Mutating a nanobody against a GNAT acetyltransferase domain

The starting design was a nanobody set against the helices and C-terminal strand of an acetyltransferase (GNAT) domain-containing protein from Carnobacteriaceae. All structures and binding effects described here were computed, not measured.

Target sequence: MENILLYPVQERKDLPKILEIQKEAFKQFYLKYRDKETSPYKEILQDIERKFAMANSRYYLIQVNFINVGFIRIITNRNKSAARISPMAILPQFENRGYGKQAIYDIESRFPTIKEWNLDTIKQETKLINFYLDLGYKCLDKEVVIHKGMHISYFRKTIQ

Starting nanobody: QVQLVESGGGSVQAGGSLRLSCAASGVTSGIQTMGWFRQAPGKQREFVAAITVRYGSTYYADSVKGRFTITRDNAKNTMYLQMDSLKPEDTAVYYCNARSLVRPGTLKDYWGQGTQVTVSS

Folding the sequences together gives this model.
Amino acid sequence: MENILLYPVQERKDLPKILEIQKEAFKQFYLKYRDKETSPYKEILQDIERKFAMANSRYYLIQVNFINVGFIRIITNRNKSAARISPMAILPQFENRGYGKQAIYDIESRFPTIKEWNLDTIKQETKLINFYLDLGYKCLDKEVVIHKGMHISYFRKTIQ
Amino acid sequence: QVQLVESGGGSVQAGGSLRLSCAASGVTSGIQTMGWFRQAPGKQREFVAAITVRYGSTYYADSVKGRFTITRDNAKNTMYLQMDSLKPEDTAVYYCNARSLVRPGTLKDYWGQGTQVTVSS
């Protein structure tokens, strides 16, 4: 398996790359669930720019052999004891190669003082559910209904 | 439970090198990450380096990047820290850490007893 590199996004000129990856990775879910108000597919560059400007928000490009295969965004609390992954995206042509799992392990290892990791995903996407369970996350009892056929499940991993 | 045993600490002149070792034993199948932290007198414990067990990815604090190299021997469950170009500010007790999944959603940090590294000018 090829190793990924998490490349921190530090300049606004790289934000169109984030948007492009986000649109491509979330297109299939938008077409399936038609979640017009919540889908990352519907975001525009200004949304990405606002998220980039937040002091507690960080974007990383996921690279393999100098090729961008995805991105991961984390949001930390003030004392950096907890984080939320929101979102992680792997381009469809690079799925099922272990890059997503490697990215999660790598981001967690990069921030060893963070003791609580949180994320959410679509309940009806069994592959995504199993992906986070396999990484050692626990599915929480909390669930949000977007509409019939689309529910959001929440996941947490803690370090005691 | 996981037991961690460090070795390789000592005294060296600035510019010198040391190699630390950390052997893991006990229930090691859940270990996801191993790493090194250090604590100088009067300071809080700080991150030095980490390596992921499954993928071998490495991470370094900015203060040691380019001078320290973390590696792992999978067969021996042993992690190493090669410390080159040592500076007086590297003087600290170095602790081996293993972060292990102990049940769904919960990891636990295990620590060694620490090994002293002293760098004289």

Numbering is sequential along each chain, and residues belong to the nanobody unless called the target's. In CDR1 and CDR2, Q32 and Y55 rested on target Y105, and Y59 lay across target D106, S109 and R110. In CDR3, G105 and L107 paired their backbones with target G136, T158 and Q160, while D109 formed a salt bridge with target K115. This design was the first reference, meaning the best so far, on which each new design was built and against which it was judged.

S57I/T58D strengthened predicted binding and became the reference. S57 had hydrogen-bonded to target D106, whereas isoleucine packed against target Q102 and D106. Position 58 made no steady contact before or after. Added packing may have outweighed the hydrogen bonds lost here and at T33 and Y59, though neither mutation was tested alone.

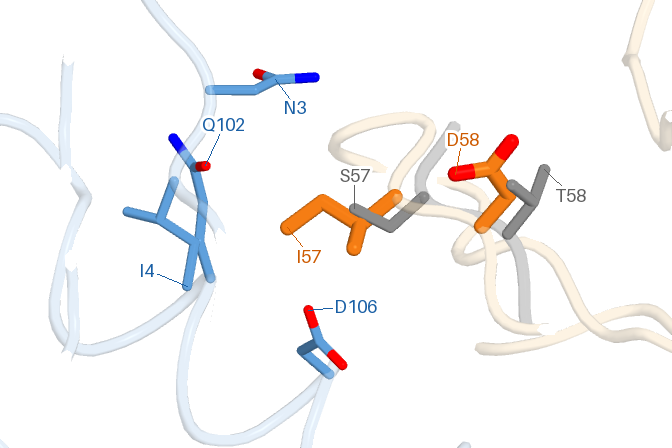
S57I/T58D near target N3, Q102 and D106, with old side chains gray, new ones orange and target residues blue. In every panel, a dashed line is a polar contact in that particular model; the discussion ignores those that don't recur across predictions.

With G105Y/T106V, predicted binding was weaker. Glycine's backbone bonds to target G136 and T158 gave way to tyrosine contacts with target L135 and K157, and valine kept little of threonine's contact with target Q160. The nanobody shifted, perhaps because a bulky ring did not fit the close backbone pairing.

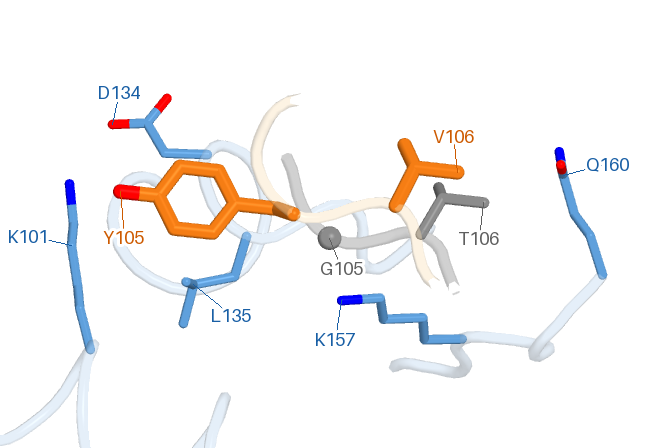
G105Y/T106V near target L135, K157 and Q160, with the reference overlaid.

R54Y/L107V made predicted binding much weaker. R54 had rested on target Y105, near the like-charged target K101, and L107 had covered target K157 and I159. The variant could not be placed reliably, leaving no new contacts to explain the loss.

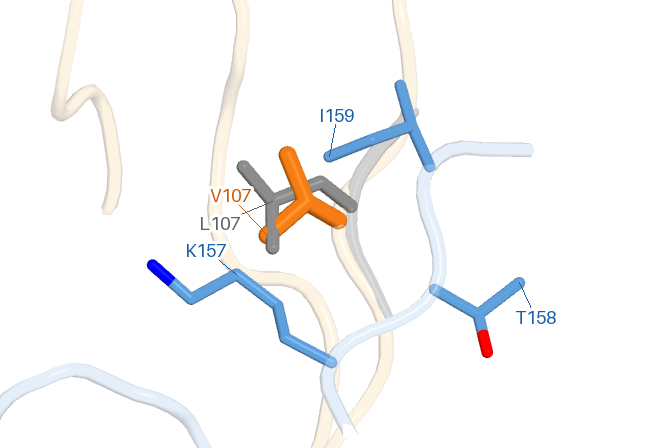
L107V beside target K157, T158 and I159.

T52E/Y59R left predicted binding about the same, so the reference stood. Position 52 traded packing against target Y105 for a salt bridge with target R110. Y59 had leaned on that arginine, while R59 bonded to its backbone and touched target F111, but approached the positive target R58. Gains and losses may have cancelled as the nanobody shifted.

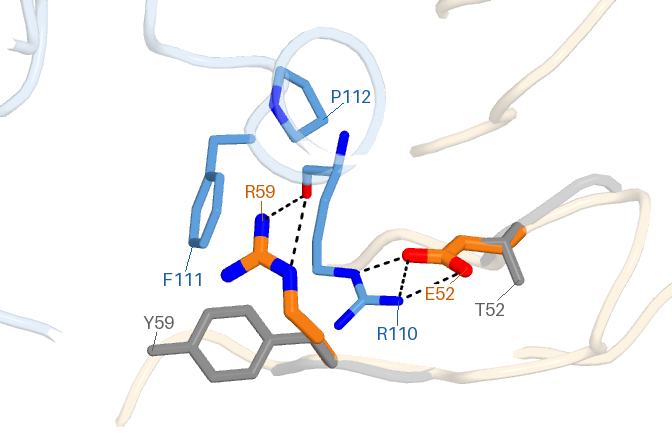
T52E/Y59R near target R110, F111 and P112, with the reference overlaid.

Y59F/T106S gave weaker predicted binding. Without its hydroxyl, the ring at 59 moved from target R110 to target Y105, D106 and S109, while position 106 let go of target Q160. The shift also removed Q32's hydrogen bonds to target L135 and K157, a possible source of the loss.

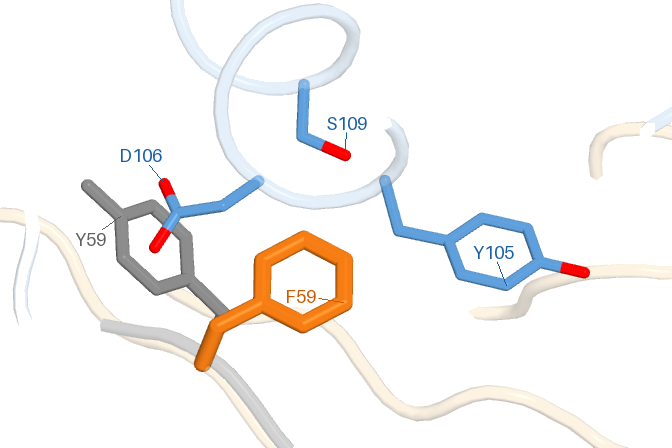
Y59F near target Y105, D106 and S109, with the reference overlaid.

For Q32K/T52I, predicted binding was stronger, and this became the reference. Lysine gave up Q32's hydrogen bonds and only grazed target Y105 and D134. Isoleucine kept threonine's contact with target Y105 and added target Q102, suggesting that a larger nonpolar side chain suited this helix face. As the nanobody shifted, Y55 gained a hydrogen bond to target K101, and D58 now reached target N3.

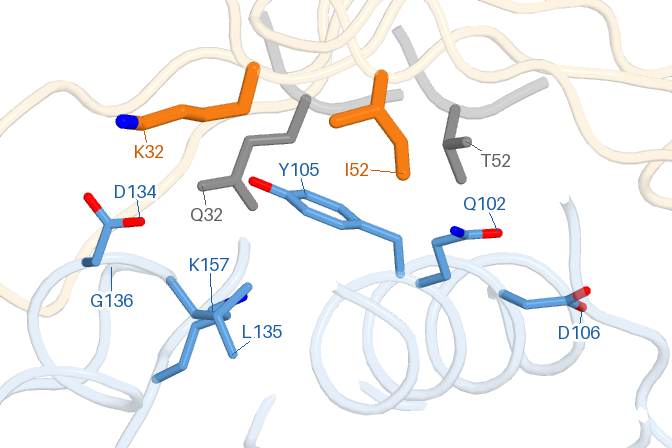
Q32K/T52I near target Q102, Y105, D134 and K157.

D58T/D109S weakened predicted binding greatly. D58 had hydrogen-bonded to target N3, and D109 had paired with target K115 and the backbone of target Q160. No dependable placement emerged, but removing both carboxylates plausibly loosened two separate anchors.

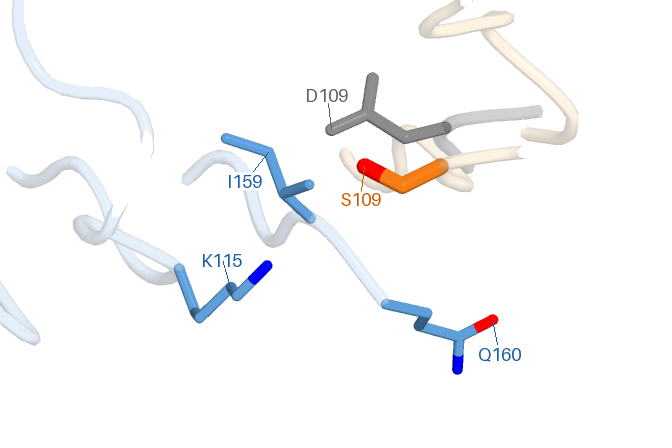
D109S beside target K115, I159 and Q160.

Predicted binding for Y55L/D58E was much weaker, and its position on the target was uncertain. Y55 had touched target M1 and hydrogen-bonded to target K101, a bond that leucine's side chain cannot make. Glutamate preserved the charge at 58 but may have been too long for target N3.

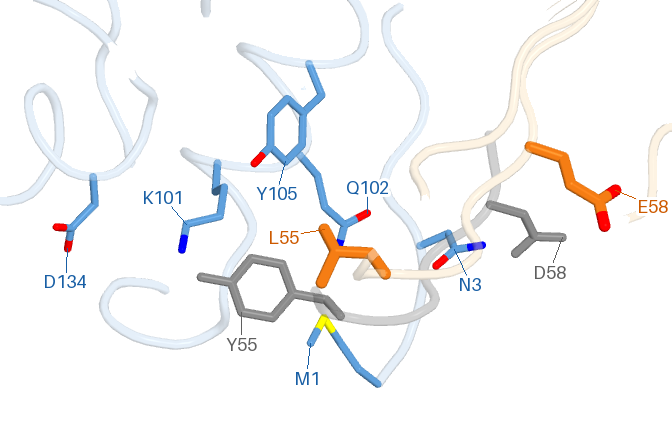
Y55L/D58E near target M1, N3 and K101.

I52K/D109Y produced far weaker predicted binding. It put a charge where I52 had packed against target Q102 and Y105, and removed the acid facing target K115. Either could have hurt, and there was no trustworthy structure to inspect.

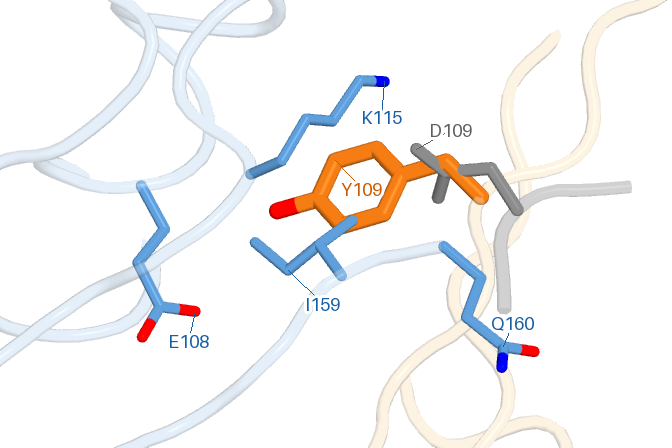
D109Y near target E108, K115, I159 and Q160.

After I57E/D58T, predicted binding was weaker. Isoleucine had rested on target M1 and Q102, whereas glutamate paired with target R110 in a different binding arrangement. Position 58 lost its bonds to target N3. The new salt bridge apparently did not make up for the old contacts.

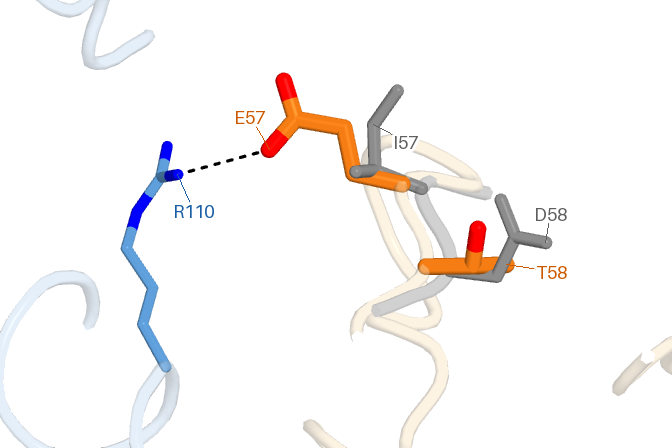
I57E/D58T with target R110 and the reference overlaid.

I57S/D58T restored two starting residues and made predicted binding much weaker. The variant had no reliable placement. The reference had probably come to depend on I57 against target M1 and Q102, on D58 bonding to target N3, or on both.

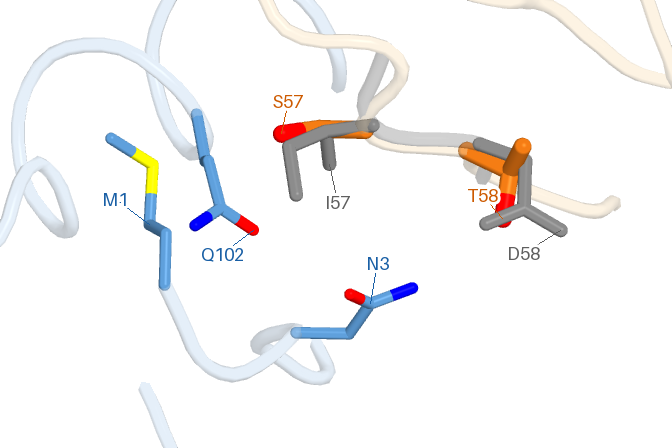
I57S/D58T laid onto the reference's pose, near target M1, N3 and Q102.

With R54G/Y55K, predicted binding was far weaker. Glycine removed R54's repulsion with target K101, but also its salt bridge with target D134. Lysine merely brushed target K101, where tyrosine had packed and hydrogen-bonded. Lost contacts and a new pairing of like charges may both have contributed.

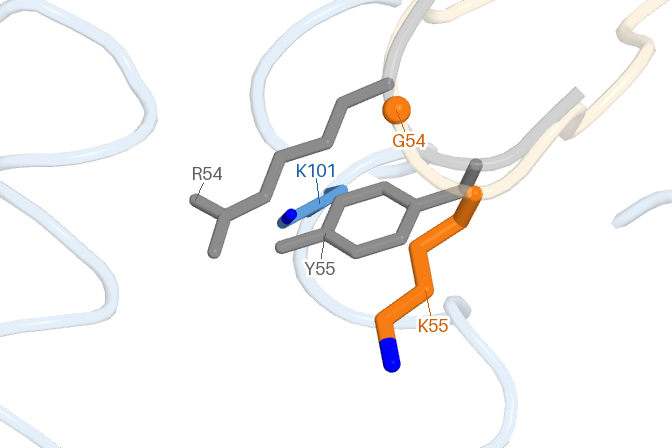
R54G/Y55K beside target K101, with the reference overlaid.

I52V/P104Y led to much weaker predicted binding, with no convincing structure. Valine shortened the side chain lying on target Q102 and Y105. P104 had scarcely touched target K138, but its rigid ring may have shaped CDR3 for backbone pairing.

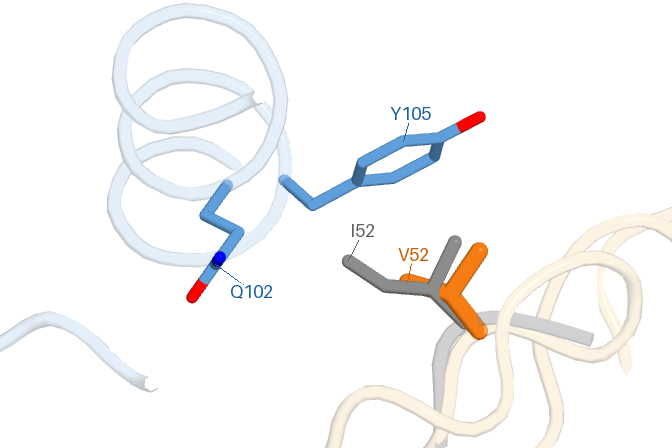
I52V laid onto the reference's pose, beside target Q102 and Y105.

Y59K/K108F weakened predicted binding sharply. Y59 had spanned target Y105, D106 and S109, combining packing with hydrogen bonds, and K108 had leaned on target Q160. The new contacts could not be established, although a flexible lysine seemed a poor substitute for the ring.

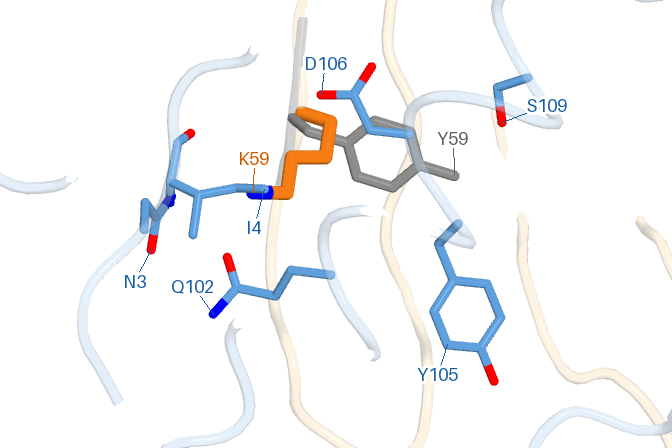
Y59K near target Y105, D106 and S109.

For R99V/G105N, predicted binding was much weaker and the placement unresolved. Valine may have been too short to reach target I159 as R99 had, and asparagine may have crowded glycine's backbone bonds to target G136 and T158.

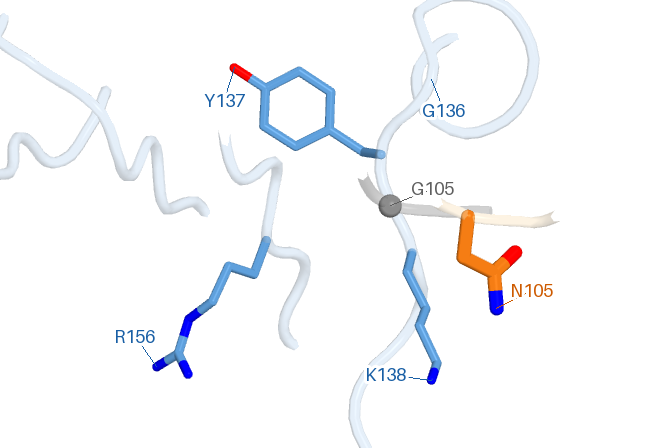
G105N near target G136, Y137, K138 and R156.

K32Q/T33I gave stronger predicted binding and became the reference. The restored glutamine packed against target Y105, which lysine had only grazed. Isoleucine lay on the same ring, as threonine had, and D109 gained contact with target I159. Fuller burial of the ring was a plausible explanation, with credit belonging to the pair.

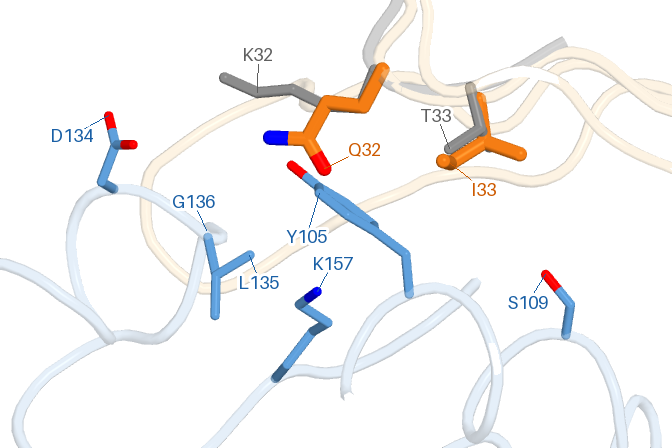
K32Q/T33I near target Y105, S109, D134 and K157.

D58Y/Y59N made predicted binding weaker. Position 58 lost its bonds to target N3. Asparagine hydrogen-bonded to target D106, S109 and R110, but neither it nor I33 now covered target Y105. The new polar contacts apparently could not repay those losses.

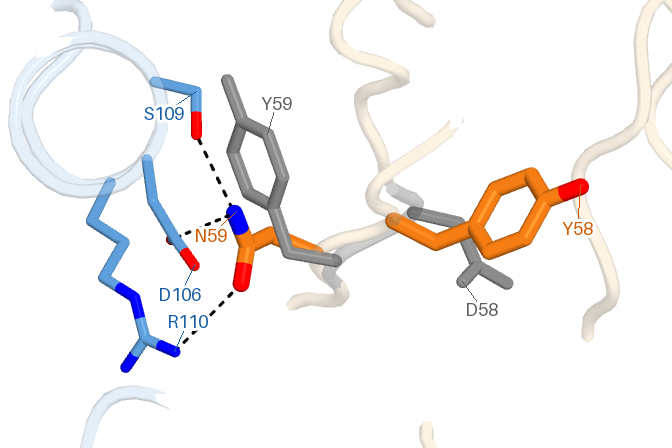
D58Y/Y59N near target D106, S109 and R110, with the reference overlaid.

The best design overall carried T33I/T52I/S57I/T58D. Its predicted binding was much stronger than that of the starting design, and its interface was modelled with confidence.

Final nanobody: QVQLVESGGGSVQAGGSLRLSCAASGVTSGIQIMGWFRQAPGKQREFVAAIIVRYGIDYYADSVKGRFTITRDNAKNTMYLQMDSLKPEDTAVYYCNARSLVRPGTLKDYWGQGTQVTVSS

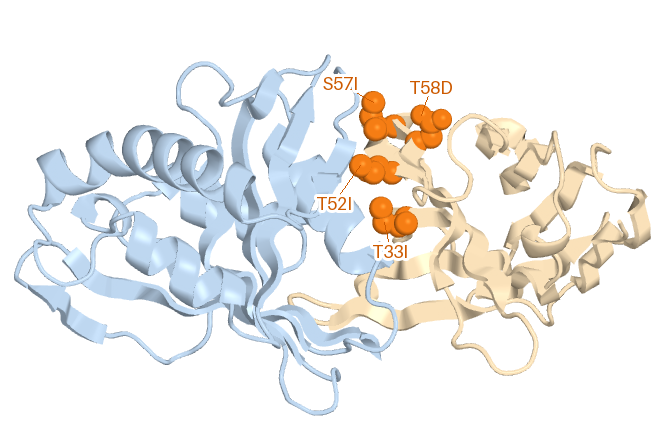
The final complex, with the target pale blue, the nanobody pale orange and side chains that differ from the start as orange spheres.

Because mutations came in pairs, preferences at single positions remained inferences. The predictions favored nonpolar cover for the target helix around Q102 and Y105, supplied by isoleucines at 33, 52 and 57 and flanked by Q32 and Y59. Around that patch, they favored specific polar partners: R54 for target D134, Y55 for target K101 and the short acid D58 for target N3. In CDR3, they favored G105 and L107 pairing backbones with the target's C-terminal strand, R99 reaching target I159, and D109 facing target K115. They disfavored designs that added a side chain at 105, removed the aspartate at 58 or 109, replaced the tyrosine at 55, or exchanged isoleucine at 52 or 57 for something smaller or charged. No design that replaced Y59 strengthened predicted binding.